The antibody Fv covers one face of a helix and the neighboring loops, including the C-terminal tail, of the UPF0102 protein ZBT109_0891 from Pseudomonadota. Every structure and binding outcome here comes from computation, not experiment.

Target: MGTLPARPSDTGPAHISVVTPPPLPAPRGRALGQRMETLACRYLERHGLQLRTRNHHARYGELDLVMTDRDTCVFVEVRYRQHSQHGSPFDSVTPRKQQRLILAAQHYLMQHALDMPCRFDIIGLSGTVQAPDITWMRHAFDAC

Starting design: VH: QVQLKESGPGLVAPSQSLSITCTVSGFSLTSYGVNWVRQPPGKGLEWLGMISYSGTTYYNSALKSRLSISKDNSKSQVFLKMNSLHTDDTARYYCARVKQLRMDYWGQGTTLTVSS VL: DIQMTQSPASLSASVGETVTITCRASGNIGYGLAWYQQKQGKSPQLLVYYVNKLEDGVPSRFSGSGSGTQYSLKINSLQPEDFGSYYCQHSLLYKGTFGGGTKLEIK

Co-folded model of the target and the binder:
């Protein structure tokens, strides 16, 4: 399947305590979404992409991540399911959702005066924040 | 510098098939899509279809059953095929480079006449 | 497919006049609206994209506007080289449709 496991982002020095602390509560709602976007962003950066913007709000929709991959502007939809009970996270991008994402991307390109090739990618995350299973669908659909 | 050039048969009989080649230079077909547009004599522009940089094809719904667009990235060529030609298919046929929902470079066009 | 209704179909005007050409879309087309100019016997040329962005080299007397389903191209202070045909086109979801065209003739 080619999904690369995310590296843990915690690279600090060895922790002093031998006592196992209780696990932190799982983030919920907005905090969970922000954590998942951060994990997706770090994953893409490890693969050579550079961040332009997070959470760009446009009239027709919102763009989760806007990245650069060499000479290409990459719009990234981040999808998270705590449990994969139903198909792939990629199955839920409907034609109407695609249309709204394309319009938001056009607005972003216009607003920032970008004249670059572009594409849409999807990052699907499952599992826990501490051990996410990350799947990257490149060129999920045309953006421009 | 970006260029597109259409090449086709010129004259074809009704009920036959058309094949037109668009040869491009100055850009990669893996970075830009190509639209096909035609213009009957004295009439307006009619969009026929598009092949995206990723190879996905989109067609004018009224013509979809008769159209096929393909490309060869390594040869820098895009192909338009149209079956079951009518005299109404007489037109000038253009290919144009697609850049972010616009056609910034156009070929000079090639004329197709459908006549017995 | 979205239909584009362009008006007027023909227009006569003098050098120095200001004219406006309109397009109405049968559904919301967002920022995916472009305008093309075609001079007699020549290929179309891009004038305006993303509704109101001028292509490089296009004079500032051209301007586009609109949103939703209604769009306009305005040409201030017409010049002799502006006479010809004009087409709007949408490309939402990569299915392009042209308006019927406007033939702009010298009066």
């Amino acid at each position: 399947m080619g999904t690369l496991p995310a590296r843990p982002s915690d690279t600090g020095p060895a922790h002093i305590s031998v006592v196992t602390p209780p696990p932190l509560p799982a983030p919920r709602g907005r905090a969970l979404g922000q954590r998942m976007e951060t994990l997706a962003c770090r994953y893409l950066e490890r693969h050579g992409l550079q961040l332009r913007t997070r959470n760009h709000h446009a009239r027709y929709g919102e763009l989760d991540l806007v990245m650069t991959d060499r000479d290409t502007c990459v719009f990234v939809e981040v999808r998270y399911r705590q449990h994969s009970q139903h198909g792939s996270p990629f199955d839920s991008v409907t034609p109407r959702k695609q249309q709204r994402l394309i319009l938001a991307a056009q607005h972003y390109l216009m607003q920032h005066a970008l004249d670059m090739p572009c594409r849409f990618d999807i990052i699907g995350l499952s599992g826990t924040v501490q051990a996410p299973d990350i799947t990257w669908m490149r060129h999920a659909f045309d953006a421009c | 510098q970006v260029q597109l050039k259409e090449s086709g048969p010129g004259l074809v009989a009704p009920s036959q098939s058309l094949s037109i080649t668009c040869t491009v230079s100055g850009f990669s077909l893996t970075s830009y899509g190509v639209n096909w547009v035609r213009q009957p004599p004295g009439k307006g522009l009619e969009w026929l279809g598009m092949i995206s940089y990723s190879g996905t094809t989109y067609y004018n719904s009224a013509l979809k059953s008769r159209l096929s667009i393909s490309k060869d990235n390594s040869k820098s060529q895009v192909f338009l095929k149209m079956n079951s030609l009518h005299t109404d298919d007489t037109a000038r046929y253009y290919c144009a480079r697609v850049k972010q929902l616009r056609m910034d470079y156009w070929g000079q066009g090639t004329t197709l006449t459908v006549s017995s | 497919d979205i239909q584009m209704t362009q008006s007027p179909a023909s227009l006569s005007a003098s050098v120095g006049e200001t004219v406006t050409i309109t397009c109405r879309a049968s559904g919301n087309i967002g920022y995916g609206l472009a305008w093309y100019q075609q001079k007699q016997g020549k290929s179309p040329q891009l004038l305006v994209y993303y509704v109101n962005k001028l292509e490089d080299g296009v004079p500032s007397r051209f301007s586009g506007s609109g949103s939703g389903t209604q769009y306009s191209l305005k040409i201030n202070s017409l010049q002799p080289e502006d006479f010809g045909s004009y087409y709007c086109q949408h490309s939402l979801l990569y299915k392009g449709t042209f308006g019927g065209g406007t033939k702009l003739e010298i009066k």

Numbering is sequential along each chain. Binder residues are marked heavy-chain or light-chain, and the rest belong to the target. At the start, heavy-chain loops reach D115 and D142, while light-chain loops lie along the helix from Q99 to M110. Each trial modifies the reference, the best design so far.

Trial 1 makes the light-chain swap I29F, where isoleucine grazes L103. It comes out ahead in the prediction and becomes the reference. The ring only brushes Y60, and heavy-chain Y53 gains a hydrogen bond to the A143 backbone, so the benefit may be indirect.

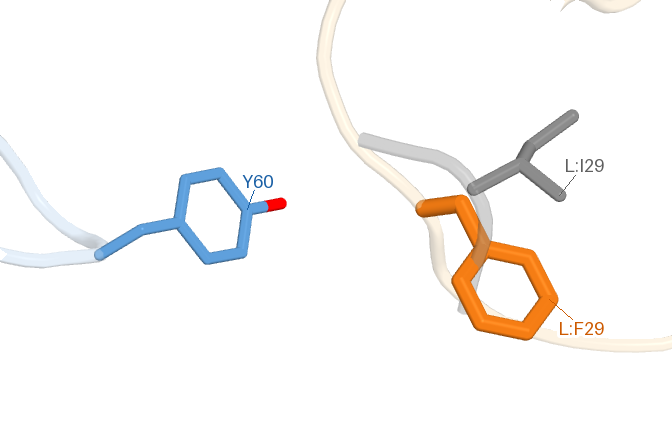
Light-chain I29F near Y60, with the old side chain gray, the new one orange and target residues blue. Throughout, dashed lines are the polar contacts of just the one model drawn; only those that persist from model to model count as bonds in the text.

Trial 2 pairs heavy-chain L101F with light-chain L93T. The first leucine rests on Q106, the second on Q99 and I102. The pair is computed to be favorable and is kept. Phenylalanine spans I102, Q106 and C144, while threonine holds only I102. The ring plausibly fills space between helix and tail, though neither swap is tested alone.

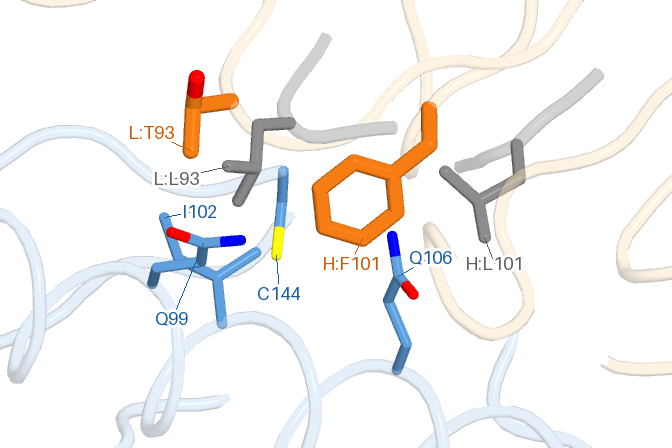
Heavy-chain L101F and light-chain L93T with Q99, I102, Q106 and C144.

Trial 3 combines light-chain G30L, Y31S, G32Q and Y50S. Both glycines skim Q106, and the tyrosines together cover Y60, Q106, H107, L109 and M110. By the model, this design is far less likely to bind. No reliable pose emerges, perhaps because two rings vanish while new bulk crowds the loop.

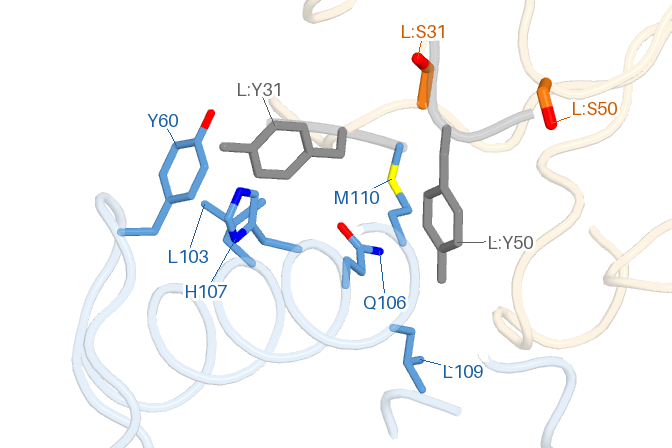
Light-chain Y31S and Y50S with Y60, Q106, H107 and M110.

Trial 4 tests heavy-chain Q100H. Glutamine lies against L109 and hydrogen-bonds to the backbones of L114 and M116. The swap comes out behind in the prediction. Histidine keeps L109 and M116 but loses the L114 bond, suggesting that a flexible amide fits this backbone better.

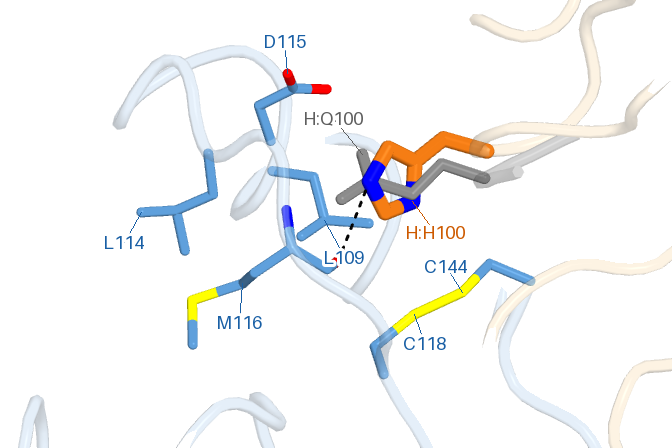
Heavy-chain Q100H beside L109, L114 and M116.

Trial 5 brings light-chain Y50A, L92A and Y94E. The first two positions cover the helix, and the third bonds to the backbone from D142 to C144. The set is computed to be strongly unfavorable. The binder cannot be placed with confidence; lost nonpolar surface and a negative charge near D142 are possible causes.

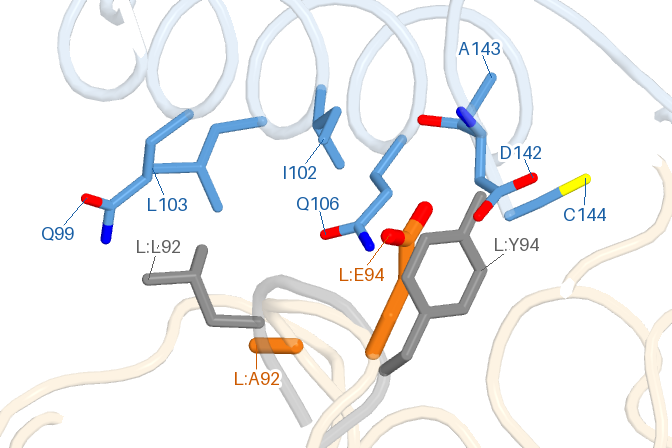
Light-chain Y94E and L92A with Q99, L103, D142 and C144.

Trial 6 makes light-chain Y50N alone, replacing a ring that meets Q106, L109 and M110. Binding is less likely, by the model. Asparagine just reaches M110, so a small polar group seems a poor cover for this largely hydrophobic patch.

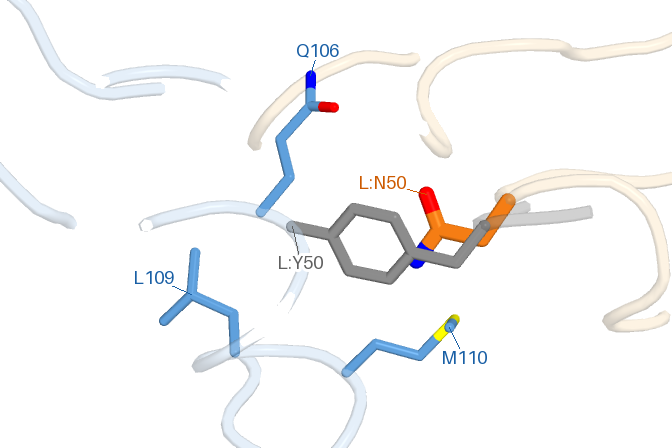
Light-chain Y50N facing Q106, L109 and M110.

Trial 7 introduces heavy-chain Y32M, Q100L and F101E. The old residues contact, respectively, P117; L109, L114 and M116; and I102, Q106 and C144. The design falls far behind in the prediction. Its pose is uncertain, but leucine cannot form the amide's hydrogen bonds, and burying glutamate beside I102 is probably costly.

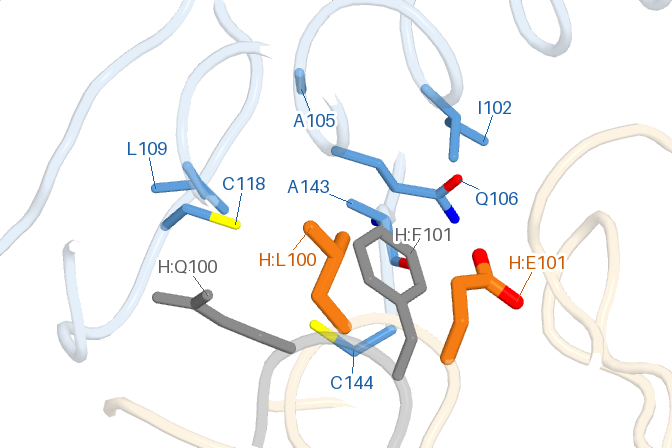
Heavy-chain Q100L and F101E with I102, Q106, L109 and C144.

Trial 8 joins heavy-chain Y32F and S52A to light-chain N28H and Y94G. In order, the originals rest on P117, bond to D142, graze Y60 and grip the tail backbone. The prediction is about level, and the reference stays. Phenylalanine keeps P117, alanine touches D142 without bonding, histidine brushes V19, and glycine releases the tail. The lost bonds may be dispensable, or offset by new ones from heavy-chain Y53 and Y58 to D142.

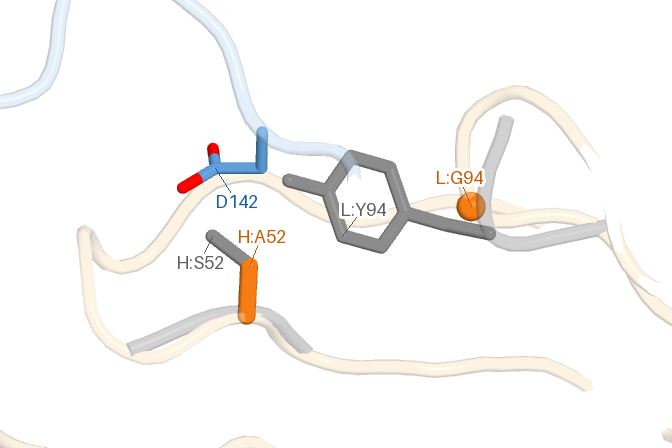
Light-chain Y94G and heavy-chain S52A near D142, with the old binder overlaid on the new pose.

Trial 9 tries light-chain N28G and L92I. Asparagine skims Y60, and leucine sits on Q99 and L103. The computed result is essentially unchanged, and neither swap is kept. Glycine makes no lasting contact and isoleucine only grazes Q99, so these contacts may matter little or be balanced by gains elsewhere.

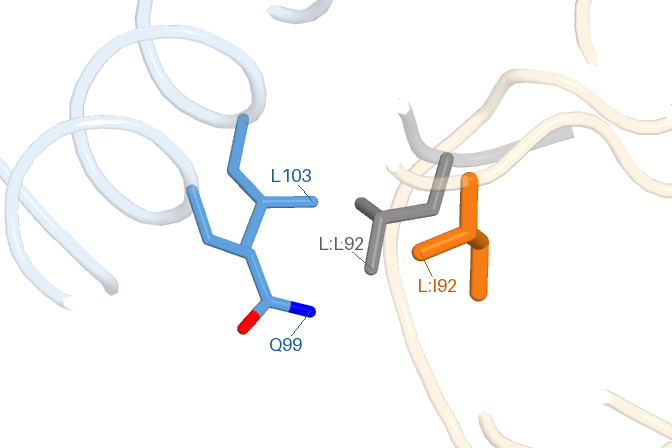
Light-chain L92I beside Q99 and L103.

Trial 10 combines heavy-chain Y53A, whose ring lies on R119 and H139, with light-chain K53R, T93L and Y94G, which respectively graze M110, touch I102 and bond to the tail. The model finds this design more likely to bind, and it becomes the reference. Arginine bonds to the M110 backbone, the restored leucine regains Q99, and alanine and glycine have no stable contacts. The gains along the helix may outweigh the lost rings, but no single swap can take the credit.

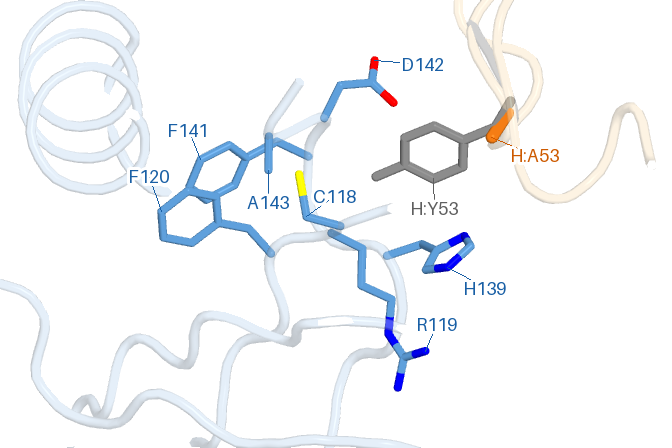
Heavy-chain Y53A with R119, H139 and D142.

Trial 11 makes heavy-chain F101Y and R102L with light-chain F29D and Y31F. The originals respectively bridge helix and tail, pair with D115, skim the helix, and cover Y60, Q106, H107 and M110. Together the swaps are computed to be highly unfavorable. Tyrosine loses I102, leucine and aspartate make no sustained contact, and the new phenylalanine lacks H107 and the bond to Q106. Losing a salt bridge probably hurts, especially as light-chain D56 now approaches the like-charged D115.

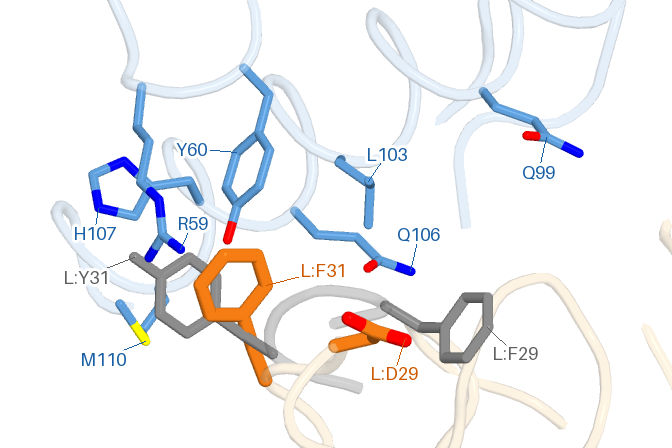
Light-chain Y31F and F29D with Y60, L103, Q106 and H107.

Trial 12 adds heavy-chain T30H, at the edge of H139, to light-chain F29Y, G32S and Y50R. Of those three, the first two graze the helix and the last rests on M110. The prediction puts this design well behind. Histidine and tyrosine make only faint contacts, serine makes no consistent one, and arginine trades M110 for a bond to the L114 backbone. Light-chain Y31 loses Y60 and its bond to Q106, suggesting a looser hold on the helix.

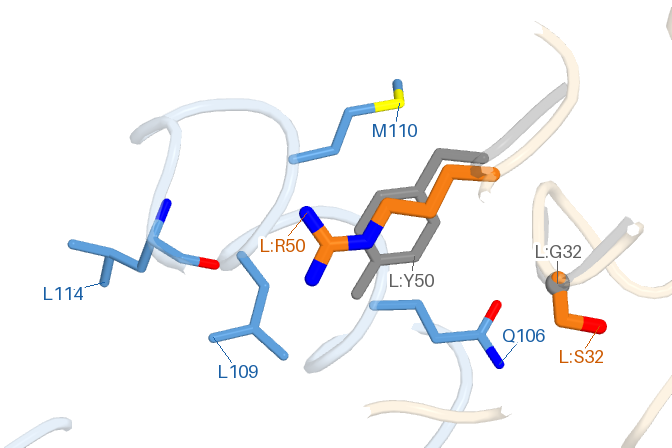
Light-chain Y50R and G32S with Q106, M110 and L114.

Trial 13 tests heavy-chain Q100V with light-chain N28L and R53F. All three originals form hydrogen bonds: to L114 and M116, to Y60, and to M110. By the model, binding becomes much less likely. Valine touches only C144, leucine disengages, phenylalanine meets A113, and the pose shifts. The polar side chains may have held the binder in register.

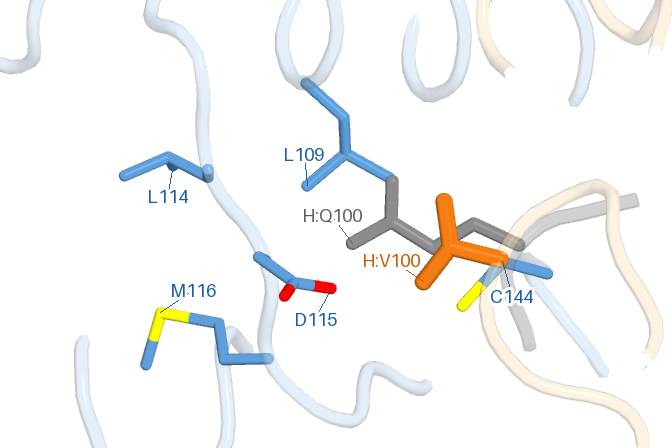
Heavy-chain Q100V with L109, L114, M116 and C144.

Trial 14 combines heavy-chain S52T and F101R with light-chain G30A and S91V. The heavy-chain pair bond to D142 and bridge helix and tail, respectively, while both light-chain residues brush Q106. The combination is computed to be very unfavorable. Threonine preserves the D142 bond, but arginine bonds to Q106 while giving up I102, A143 and C144. Alanine and valine lose touch, and light-chain Y31 releases Q106. Poorer packing around the helix is a likely cause.

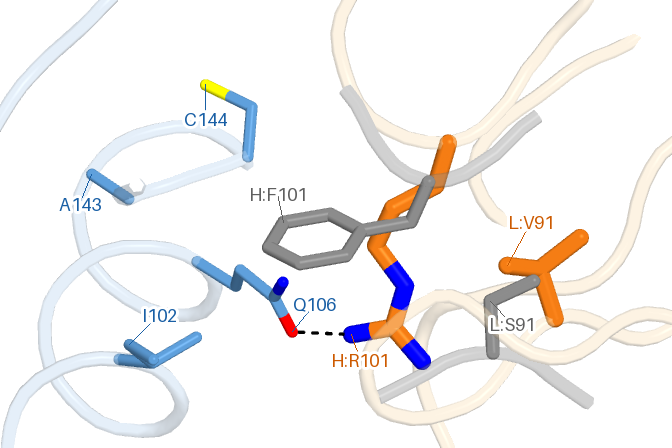
Heavy-chain F101R and light-chain S91V with I102, Q106, A143 and C144.

Trial 15 makes heavy-chain S52L, at a bond to D142, and light-chain Y31T and Y50P, whose rings share M110. It comes out far behind in the prediction. Leucine lies on D142 and A143 without bonding, and proline retains M110. Threonine keeps none of its predecessor's broad contact with Y60 and the helix, plausibly a large part of the cost.

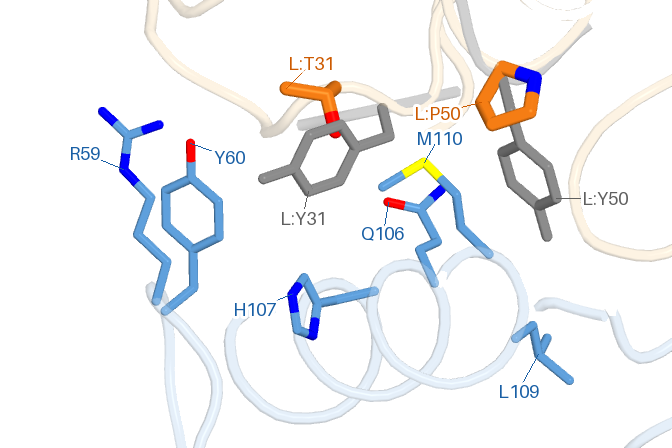
Light-chain Y31T and Y50P with Y60, Q106, H107 and M110.

Trial 16 brings heavy-chain Y32H and Q100T with light-chain Y50L. The tyrosines rest on P117 and M110, and glutamine bonds to L114 and M116. The model rates this design far less likely to bind. Histidine keeps P117 and leucine covers Q106 and M110, but threonine retains only the M116 bond. Its short reach may contribute, as may light-chain D56 nearing D115.

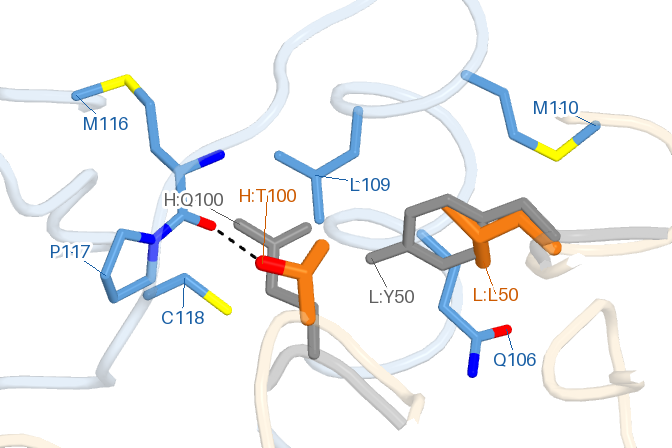
Heavy-chain Q100T and light-chain Y50L near L109, M110 and M116, with the old binder overlaid on the new pose.

Trial 17 makes heavy-chain S31L, A53S and V98N. Serine touches P117, while the other two have no regular partner. The set comes out ahead in the prediction and is kept. Leucine stays on P117, the new serine grazes H139, and asparagine brushes C144. Leucine may suit proline's nonpolar ring, but these contacts do not clearly explain the gain.

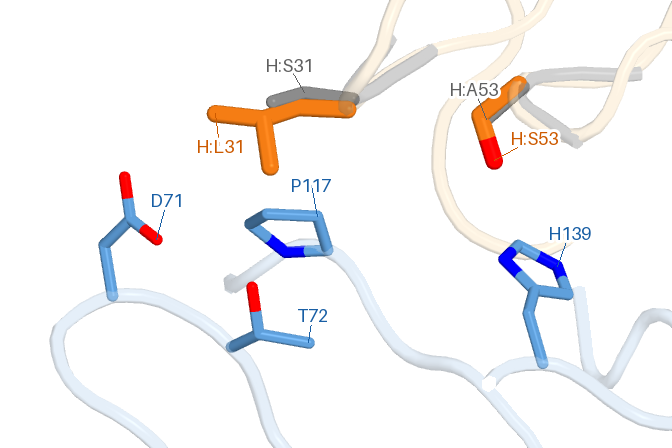
Heavy-chain S31L and A53S with D71, T72, P117 and H139.

The trial 17 design is the best overall, far ahead of the start in the prediction and with a confidently modelled interface. It carries heavy-chain S31L, Y53S, V98N and L101F, and light-chain I29F, K53R and Y94G.

Final design: VH: QVQLKESGPGLVAPSQSLSITCTVSGFSLTLYGVNWVRQPPGKGLEWLGMISSSGTTYYNSALKSRLSISKDNSKSQVFLKMNSLHTDDTARYYCARNKQFRMDYWGQGTTLTVSS VL: DIQMTQSPASLSASVGETVTITCRASGNFGYGLAWYQQKQGKSPQLLVYYVNRLEDGVPSRFSGSGSGTQYSLKINSLQPEDFGSYYCQHSLLGKGTFGGGTKLEIK

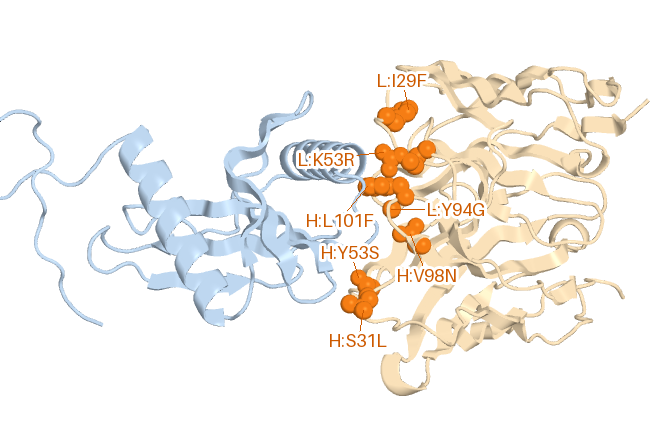
The final complex, with the target pale blue, the binder pale orange and side chains that differ from the start as orange spheres.

The predictions favor aromatic cover on the helix: light-chain Y31 across Y60, Q106, H107 and M110, light-chain Y50 on M110, and heavy-chain F101 between I102 and C144. Beside these, they favor the amide of heavy-chain Q100 bonding to the L114 and M116 backbones. Single swaps support heavy-chain Q100 and light-chain Y50, and also the peripheral light-chain F29; the other preferences rest on combined swaps or modelled contacts.

Around this core, the favored design sets positive heavy-chain K99 and R102 against D115, and the hydroxyls of heavy-chain S52, S54 and Y58 around D142. Light-chain R53 bonds to the M110 backbone, light-chain L92 and L93 extend nonpolar cover along the helix, and heavy-chain L31 and Y32 rest on P117. The rings at heavy-chain 53 and light-chain 94 appear expendable. The predictions argue against shrinking the helix-facing tyrosines, replacing heavy-chain Q100, putting a charge at heavy-chain 101, or removing positive charge beside D115.